# Changing a two-helix minibinder against prefoldin subunit 1

The surface this binder covers on prefoldin subunit 1, from the fungal family Ustilaginaceae, is long and helical. It is formed by two stretches of the chain, one near each end, and mixes hydrophobic, polar and charged side chains.

Target sequence: MSSRIPDETLSQVLEKIQLQVYQTNQQLSALRAQIAAREREAKLNTLTLTELQAIQDPNAPFYRSVGKMFLQESQPVVLSELEQKQTAITSDLEALQKKQKYLQKQREDAQAHLKDIFSSVNRQQQQEA

The binder has 63 residues, arranged as two helices joined by a loop.

Starting binder sequence: SKIRRIQKIWEEQQRLVEEQEEAIAALGELLSEGEGEASEEEIAELQAEIERLQEELTELFAS

Predicted starting complex, target first:
């Protein structure tokens, strides 16, 4: 058994790395759902902003703002809130995409590790023949 | 043997991941290019394929 790792030890190492790939895949799946949800929120928010900006008439909204109790927070407050929401969504998307990149790298490294181990095992078996 | 079984699972997982990554890339291109009615249907099909591939990955590890 010169320089050869026992099959049971090798099997345990392979199972550990394969479990890491599985867990990373589950994390990536959940992250994709989060990114998709935020992208949907960004699109809806953009459509709402576009519709409100297209309808906006400085003369018409100004007259309706005279109803202070009812309309004081209507158009300018809603536009401001939607713009702040868009900024928050974009910031969240950037953070989620950075995490996605990190997890993709982690998966690639684990997969490369498994590939190297299997290649080494195959070469070792061929040399013994 | 146990190692040969692990290797077969690894090879199938690699194929499924590559297919899933291709679908995710295609979805990303559709989402960034703007949308028509055909694009909405293509988006739904890609999302379903990504989910199906994720289910296959999960079943592969449970077997």
């Amino acid at each position: 058994m010169s320089s050869r790792i026992p099959d049971e030890t090798l099997s345990q190492v392979l199972e550990k790395i394969q479990l890491q790939v599985y867990q990373t895949n589950q994390q990536l799946s959940a992250l994709r759902a989060q990114i998709a949800a935020r992208e949907r929120e960004a699109k809806l928010n953009t459509l709402t902003l576009t519709e409100l900006q297209a309808i906006q008439d400085p003369n018409a909204p100004f007259y309706r703002s005279v109803g202070k109790m009812f309309l004081q927070e209507s158009q300018p407050v809603v536009l401001s809130e939607l713009e702040q929401k868009q900024t928050a969504i974009t910031s969240d998307l950037e953070a989620l995409q950075k995490k996605q990149k990190y997890l993709q790298k982690q998966r690639e490294d684990a997969q490369a590790h498994l590939k190297d181990i299997f290649s080494s095992v195959n070469r070792q078996q061929q040399q013994e023949a | 043997s146990k190692i040969r079984r692990i290797q077969k699972i690894w090879e199938e997982q690699q194929r499924l991941v590559e297919e899933q990554e291709e679908a995710i890339a295609a979805l990303g291109e559709l989402l960034s290019e703007g949308e028509g009615e055909a694009s909405e249907e293509e988006i739904a099909e890609l999302q379903a394929e990504i989910e199906r591939l994720q289910e296959e990955l999960t079943e592969l590890f449970a077997s």

Every structure and binding outcome here is a computed prediction, with nothing measured. Each round alters the baseline, meaning the best design so far, and is compared with it. Changes always refer to binder residues.

## Round 1: L57→M

As far as predicted binding goes, L57→M is neutral. On binder helix 2, leucine only grazes target N25, and the more flexible methionine only grazes target Y22 and N25. Neither side chain is much engaged, and the baseline keeps leucine.

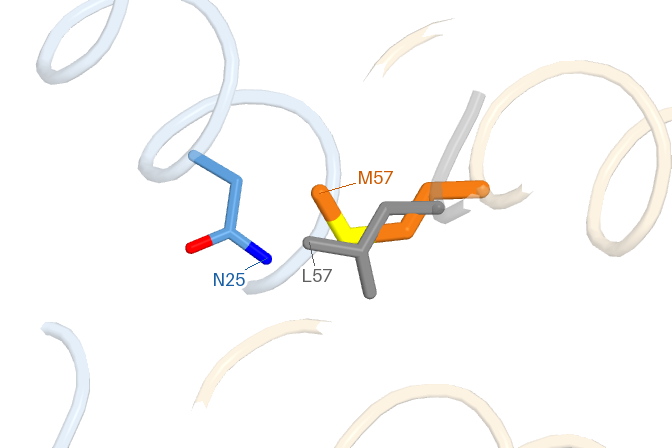
L57→M beside target N25, with the old side chain in gray, the new one in orange and the target in blue. These views use one predicted model apiece and draw its polar contacts as dashes; a bond that most other predictions lack is treated as absent in the text.

## Round 2: W10→F

The W10→F variant is predicted to bind more strongly than the baseline. Tryptophan on helix 1 rests against target L114, K115 and F118. Phenylalanine keeps all three and adds target Q111, suggesting that the smaller ring settles more easily into this largely hydrophobic patch. F10 is carried forward.

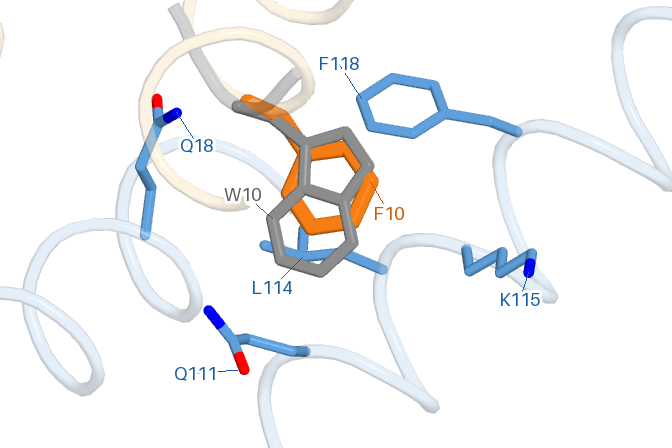
W10→F among target Q18, Q111, L114, K115 and F118.

## Round 3: K2→Q/Q54→K/T58→V/F61→W

The computed call for these four changes is a large loss. Binder position 2 gives up a salt bridge to target E15, while positions 54 and 58 lose hydrogen bonds to target R32 and Q26, respectively. The larger ring at 61 adds packing against target Q18. The lost polar links may outweigh that addition, but no single change can be blamed. The baseline stands.

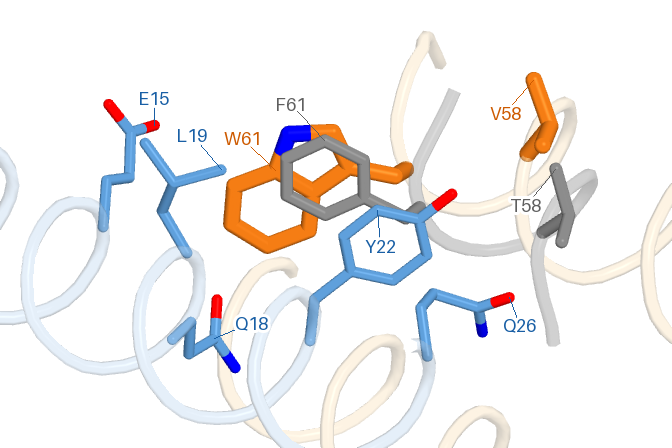
F61→W and T58→V near target E15, Q18, L19, Y22 and Q26.

## Round 4: G28→S

For modelled binding, G28→S is neutral. Neither glycine nor serine at this helix 1 position makes a lasting contact with the target, so the added hydroxyl appears to have little to do. Glycine stays.

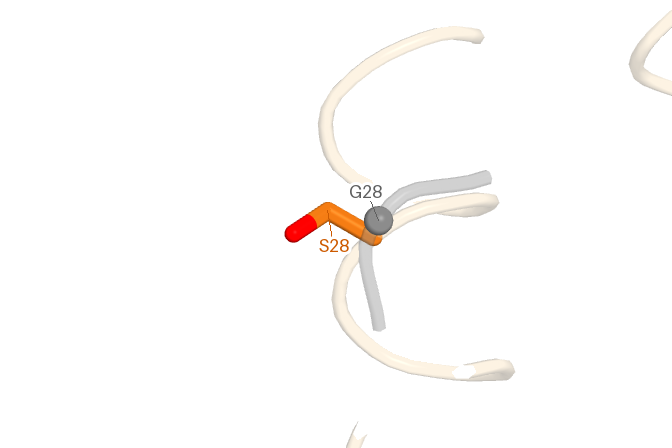
G28→S, with no target residue close enough to be drawn.

## Round 5: F61→Q

In the prediction, F61→Q seems to bind more strongly than the baseline. Phenylalanine near the end of helix 2 lies against target L19 and Y22. Glutamine keeps the Y22 contact and uses its amide to hydrogen-bond with target Q18, which a phenyl ring cannot do. That may explain the gain, which comes even though binder K2 loses its salt bridge to target E15. Q61 joins the baseline.

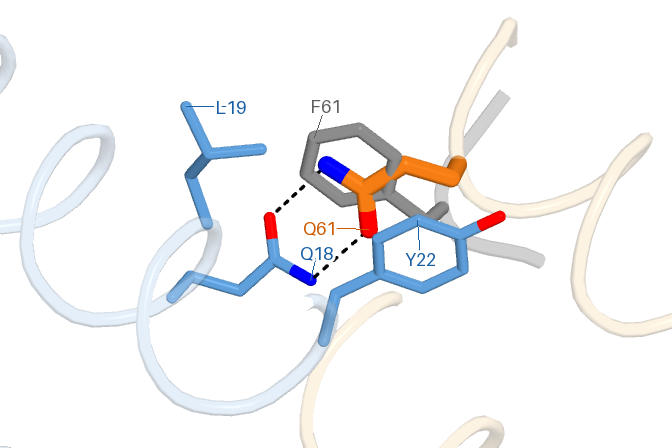
F61→Q beside target Q18, L19 and Y22.

## Round 6: I24→H

The predicted result for I24→H is a gain. Isoleucine on helix 1 leans on target R32. Histidine does too, but it also packs against target S29 and hydrogen-bonds to it. A ring with polar nitrogens plausibly suits this serine and arginine surface better than pure hydrocarbon. Elsewhere, binder T58 gains a hydrogen bond to target Y22. H24 is carried forward.

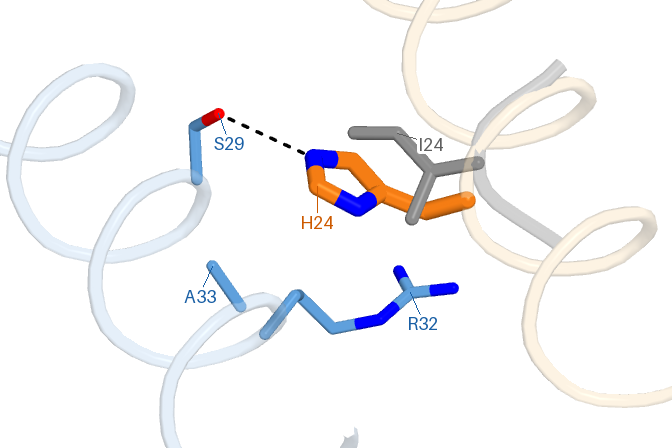
I24→H beside target S29, R32 and A33.

## Round 7: K2→M/I6→K/I50→F/T58→I

As far as computed binding goes, this set is strongly detrimental. Methionine at 2 cannot keep the salt bridge that lysine now makes with target E8, and isoleucine at 58 lacks the hydroxyl that bonds to target Y22. Lysine at 6 brings a charge close to hydrophobic target L14 and F118, while phenylalanine at 50 hardly reaches the target. Binder H24 and Q61 lose their hydrogen bonds too. Any of these could contribute, and none of the changes is kept.

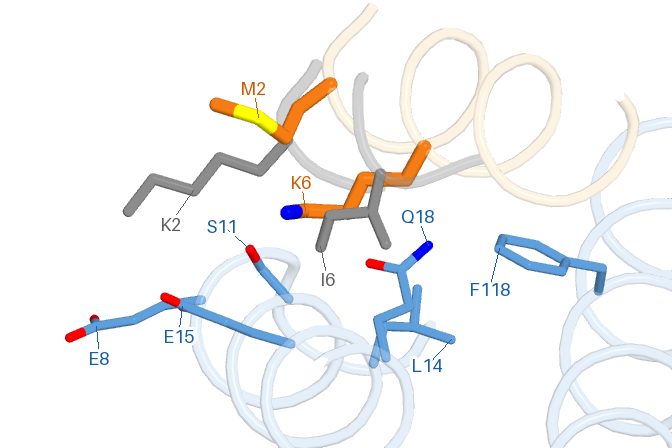
I6→K and K2→M near target E8, S11, L14, E15, Q18 and F118.

## Round 8: G34→L

The G34→L variant is expected to bind far less strongly than the baseline. This loop glycine only brushes target K43, yet with leucine the binder cannot be placed reliably on the target. The contacts do not explain this. Glycine allows backbone angles that are costly for leucine, so the turn between the helices may depend on it. G34 stays.

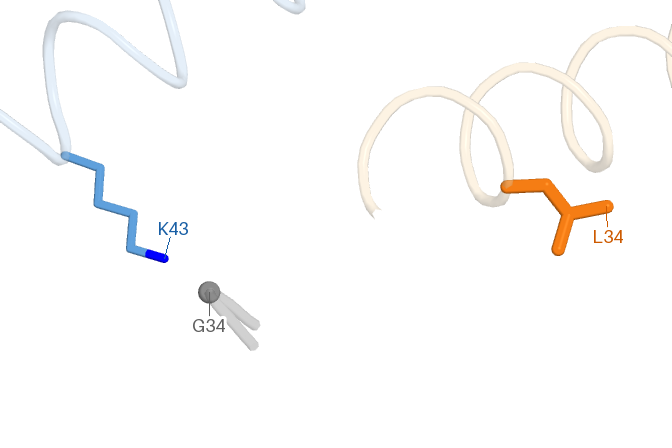
G34→L near target K43, with the variant laid onto the earlier design's pose.

## Round 9: I3→L

The modelled call for I3→L is no change. At the start of helix 1, isoleucine touches target L10 and L14, whereas leucine touches target D7, L10 and S11. This looks like an even trade between side chains of equal size, and the baseline keeps isoleucine.

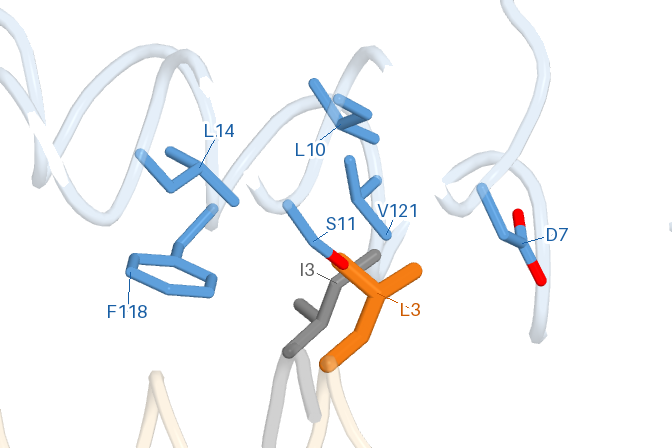
I3→L among target D7, L10, S11, L14, F118 and V121.

## Round 10: K2→A/Q13→R/L57→F/T58→G

For predicted binding, this combination is very detrimental. Arginine at 13 gains a hydrogen bond to target Q18, and phenylalanine at 57 settles against target Y22 and N25. However, the binder shifts on the target, position 2 loses its salt bridge to target E8, and position 58 loses its hydrogen bond to target Y22. Glycine may also loosen helix 2, though the four effects cannot be separated. The baseline is unchanged.

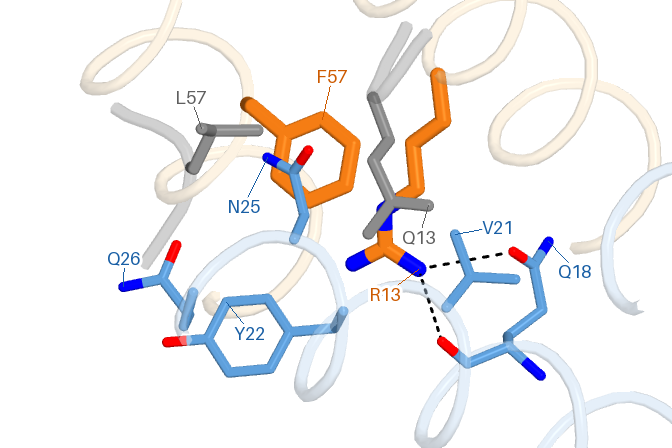
Q13→R and L57→F near target Q18, V21, Y22, N25 and Q26.

## Round 11: V17→T/H24→Y/L31→A/Q61→M

This variant seems, by computation, to bind far less strongly than the baseline. Threonine at 17 adds a hydrogen bond to target N25, but tyrosine at 24 and methionine at 61 drop the bonds to target S29 and Q18. Alanine at 31 also gives up leucine's packing against target R40. The loss fits the idea that the polar contacts from rounds 5 and 6 help, without proving it. Nothing is carried forward.

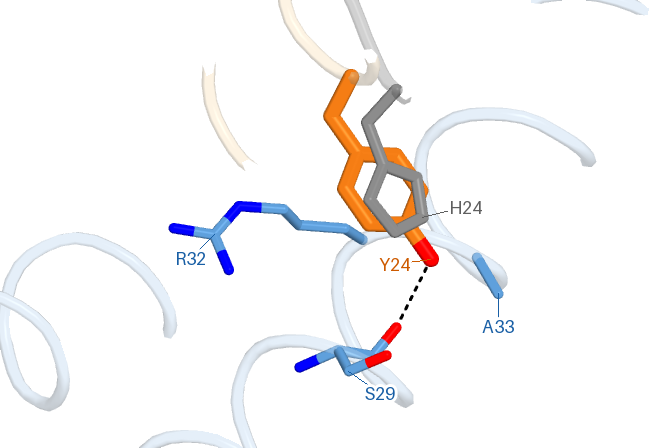
H24→Y beside target S29, R32 and A33.

## Round 12: V17→W

The computed call for V17→W is a loss. Valine in the middle of helix 1 sits against target N25. Tryptophan adds a hydrogen bond there and reaches target R107, but binder E21 loses its salt bridge to that same arginine. The bulky ring may disturb a charge pair worth more than the new contacts. Valine stays.

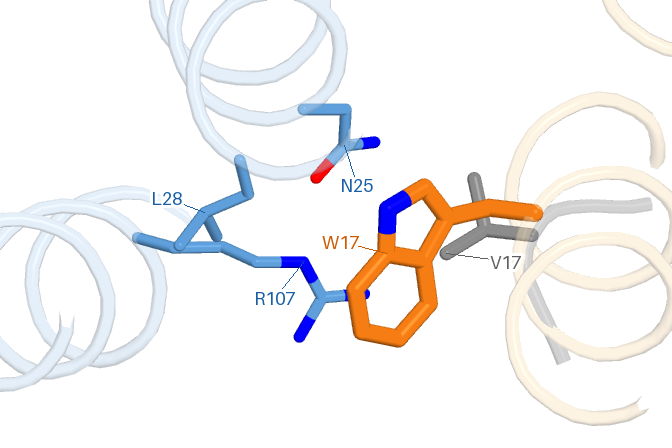
V17→W beside target N25, L28 and R107.

## Round 13: I9→T/F10→W/T58→D/Q61→F

As far as modelled binding goes, these changes together are neutral. Restoring the starting residues at 10 and 61 removes the contact with target Q111 and position 61's hydrogen bond to target Q18. Meanwhile, threonine at 9 packs against that Q18, binder I6 and Q13 gain hydrogen bonds to it, and aspartate at 58 preserves the bond to target Y22. These contacts may offset the reversal of two earlier gains. The baseline stands.

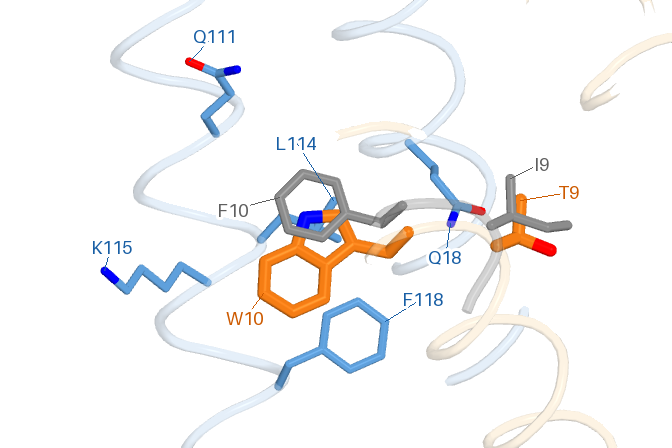
F10→W and I9→T near target Q18, Q111, L114, K115 and F118.

## Round 14: F10→K

The F10→K variant is predicted to bind much more weakly than the baseline. Phenylalanine nestles against target Q111, L114, K115 and F118, but with lysine no dependable bound arrangement emerges. A likely reason is that lysine removes the aromatic surface and brings a positive charge to a greasy patch already bordered by a lysine. F10 stays.

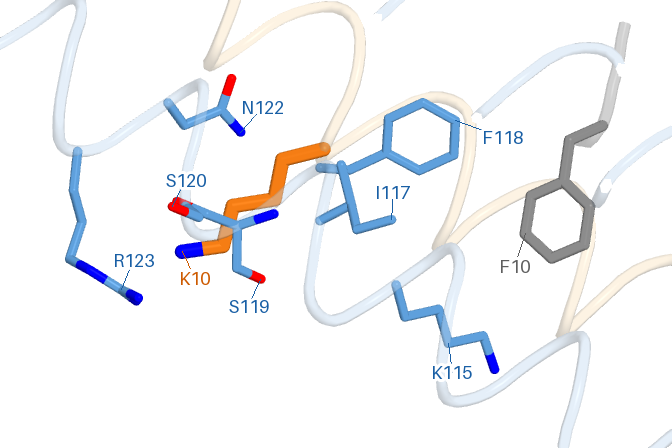
F10→K laid onto the earlier design's pose, near target K115, F118, S119 and N122.

## Round 15: L31→I

The predicted result for L31→I is no change. Leucine near the end of helix 1 touches target R40, and isoleucine extends that contact to target A36 and E39. Touching more residues brings no clear benefit here, and the baseline keeps leucine.

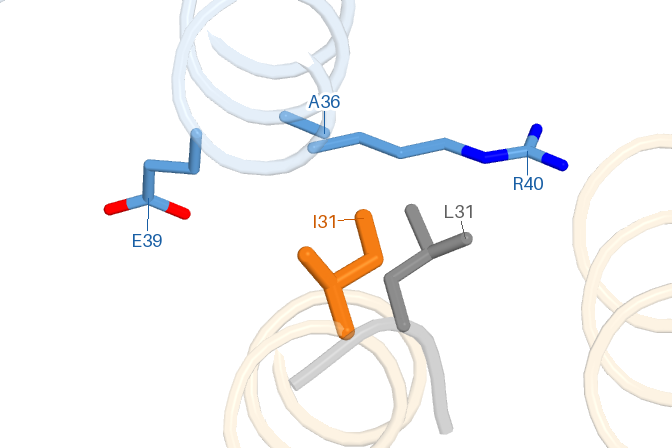
L31→I beside target A36, E39 and R40.

## Round 16: I6→V/F10→W/Q20→K/Q61→F

For computed binding, this set is strongly detrimental. The shorter valine at 6 keeps target L14 and E15 but stops packing against target S11 and Q18, although a backbone hydrogen bond to Q18 appears. Tryptophan at 10 trades target K115 for Q18 and V21, lysine at 20 only skims the surface, and position 61 loses its hydrogen bond. Round 13 tolerates the same reversions at 10 and 61, so the accompanying changes appear to make the difference. None is kept.

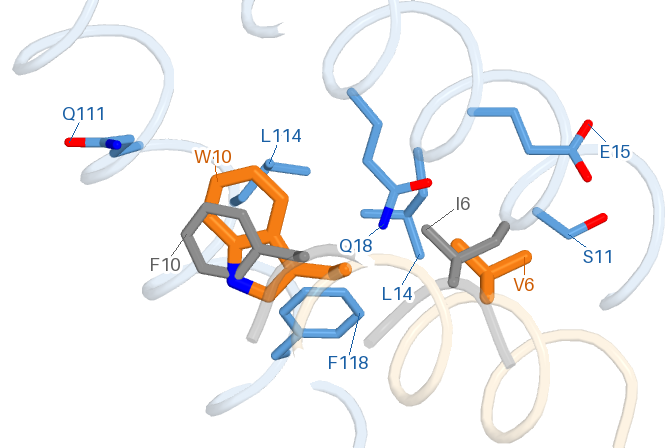
F10→W and I6→V among target S11, L14, E15, Q18, Q111, L114 and F118.

## Round 17: I6→L/A25→D/G28→S/L31→I

This variant is expected to bind more strongly than the baseline. Alanine at 25 hardly reaches target R32, whereas aspartate forms a salt bridge with it. Leucine at 6 keeps target S11, L14 and E15, and serine at 28 makes only glancing contact. Isoleucine at 31 spreads over target A36, E39 and R40, with a backbone hydrogen bond to target K43.

G28→S and L31→I are each neutral alone, which makes the new charge pair an attractive explanation, but I6→L or a joint effect could also be responsible. The gain comes despite binder F10 losing target Q111 and binder Q61 losing its bond to target Q18, so neither contact appears essential. All four changes are carried forward.

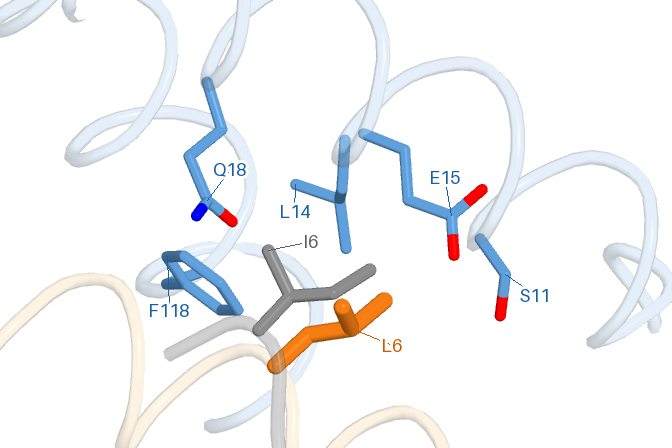
I6→L among target S11, L14, E15, Q18 and F118.

## Round 18: Q54→L

The modelled call for Q54→L is no change. Glutamine on helix 2 lies against target Q26, and leucine moves to target S29, while binder Q20 loses its hydrogen bond to that serine. Extra hydrocarbon seems to offer no net advantage on this polar stretch, and glutamine stays.

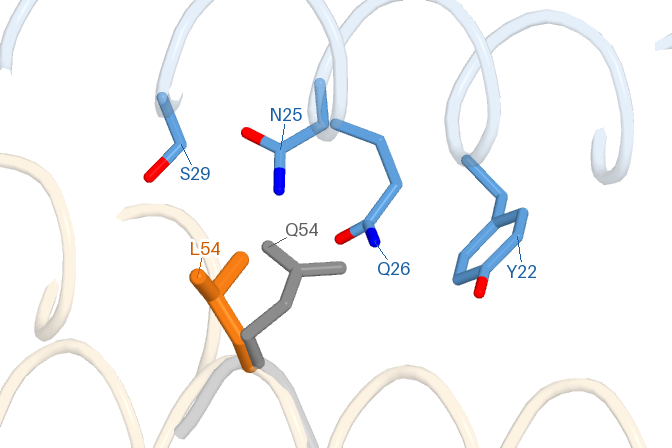
Q54→L near target Y22, N25, Q26 and S29.

## The final design

The best design is the one from round 17, which differs from the start by I6→L/W10→F/I24→H/A25→D/G28→S/L31→I/F61→Q. It is predicted to bind far better than the starting design, and its interface is modelled with confidence.

Final binder sequence: SKIRRLQKIFEEQQRLVEEQEEAHDALSELISEGEGEASEEEIAELQAEIERLQEELTELQAS

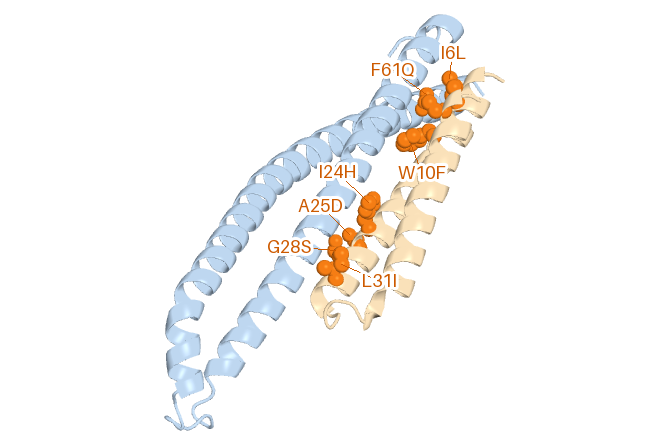
The whole final complex, with the target in pale blue, the binder in pale orange and the side chains that differ from the start as orange spheres.

## What this target wants from a binder

The predictions favor a long first helix whose chemistry follows the target surface. Its early turns are best served by hydrophobic side chains: isoleucine or leucine at binder positions 3 and 6, facing target L10 and L14, and phenylalanine at 10, against target L114, K115 and F118.

Further along, the favored contacts become more polar. Binder Q13 bonds to the backbone of target Q18, a compact valine at 17 meets target N25 and R107, and binder Q20 and H24 hydrogen-bond to target S29. Acidic side chains match the arginines, with binder E21 pairing with target R32 and R107, and binder D25 with target R32. Either leucine or isoleucine serves at 31, beside target R40. On helix 2, the predictions favor a small hydrogen-bonding residue at 58 and glutamine at 61, both against target Y22.

The clearest things to avoid, each predicted to weaken binding on its own, are lysine at binder position 10, leucine in place of the loop glycine at 34, and tryptophan at 17. Combinations that strip away several hydrogen bonds or salt bridges also fare poorly in the predictions, even when they add packing elsewhere.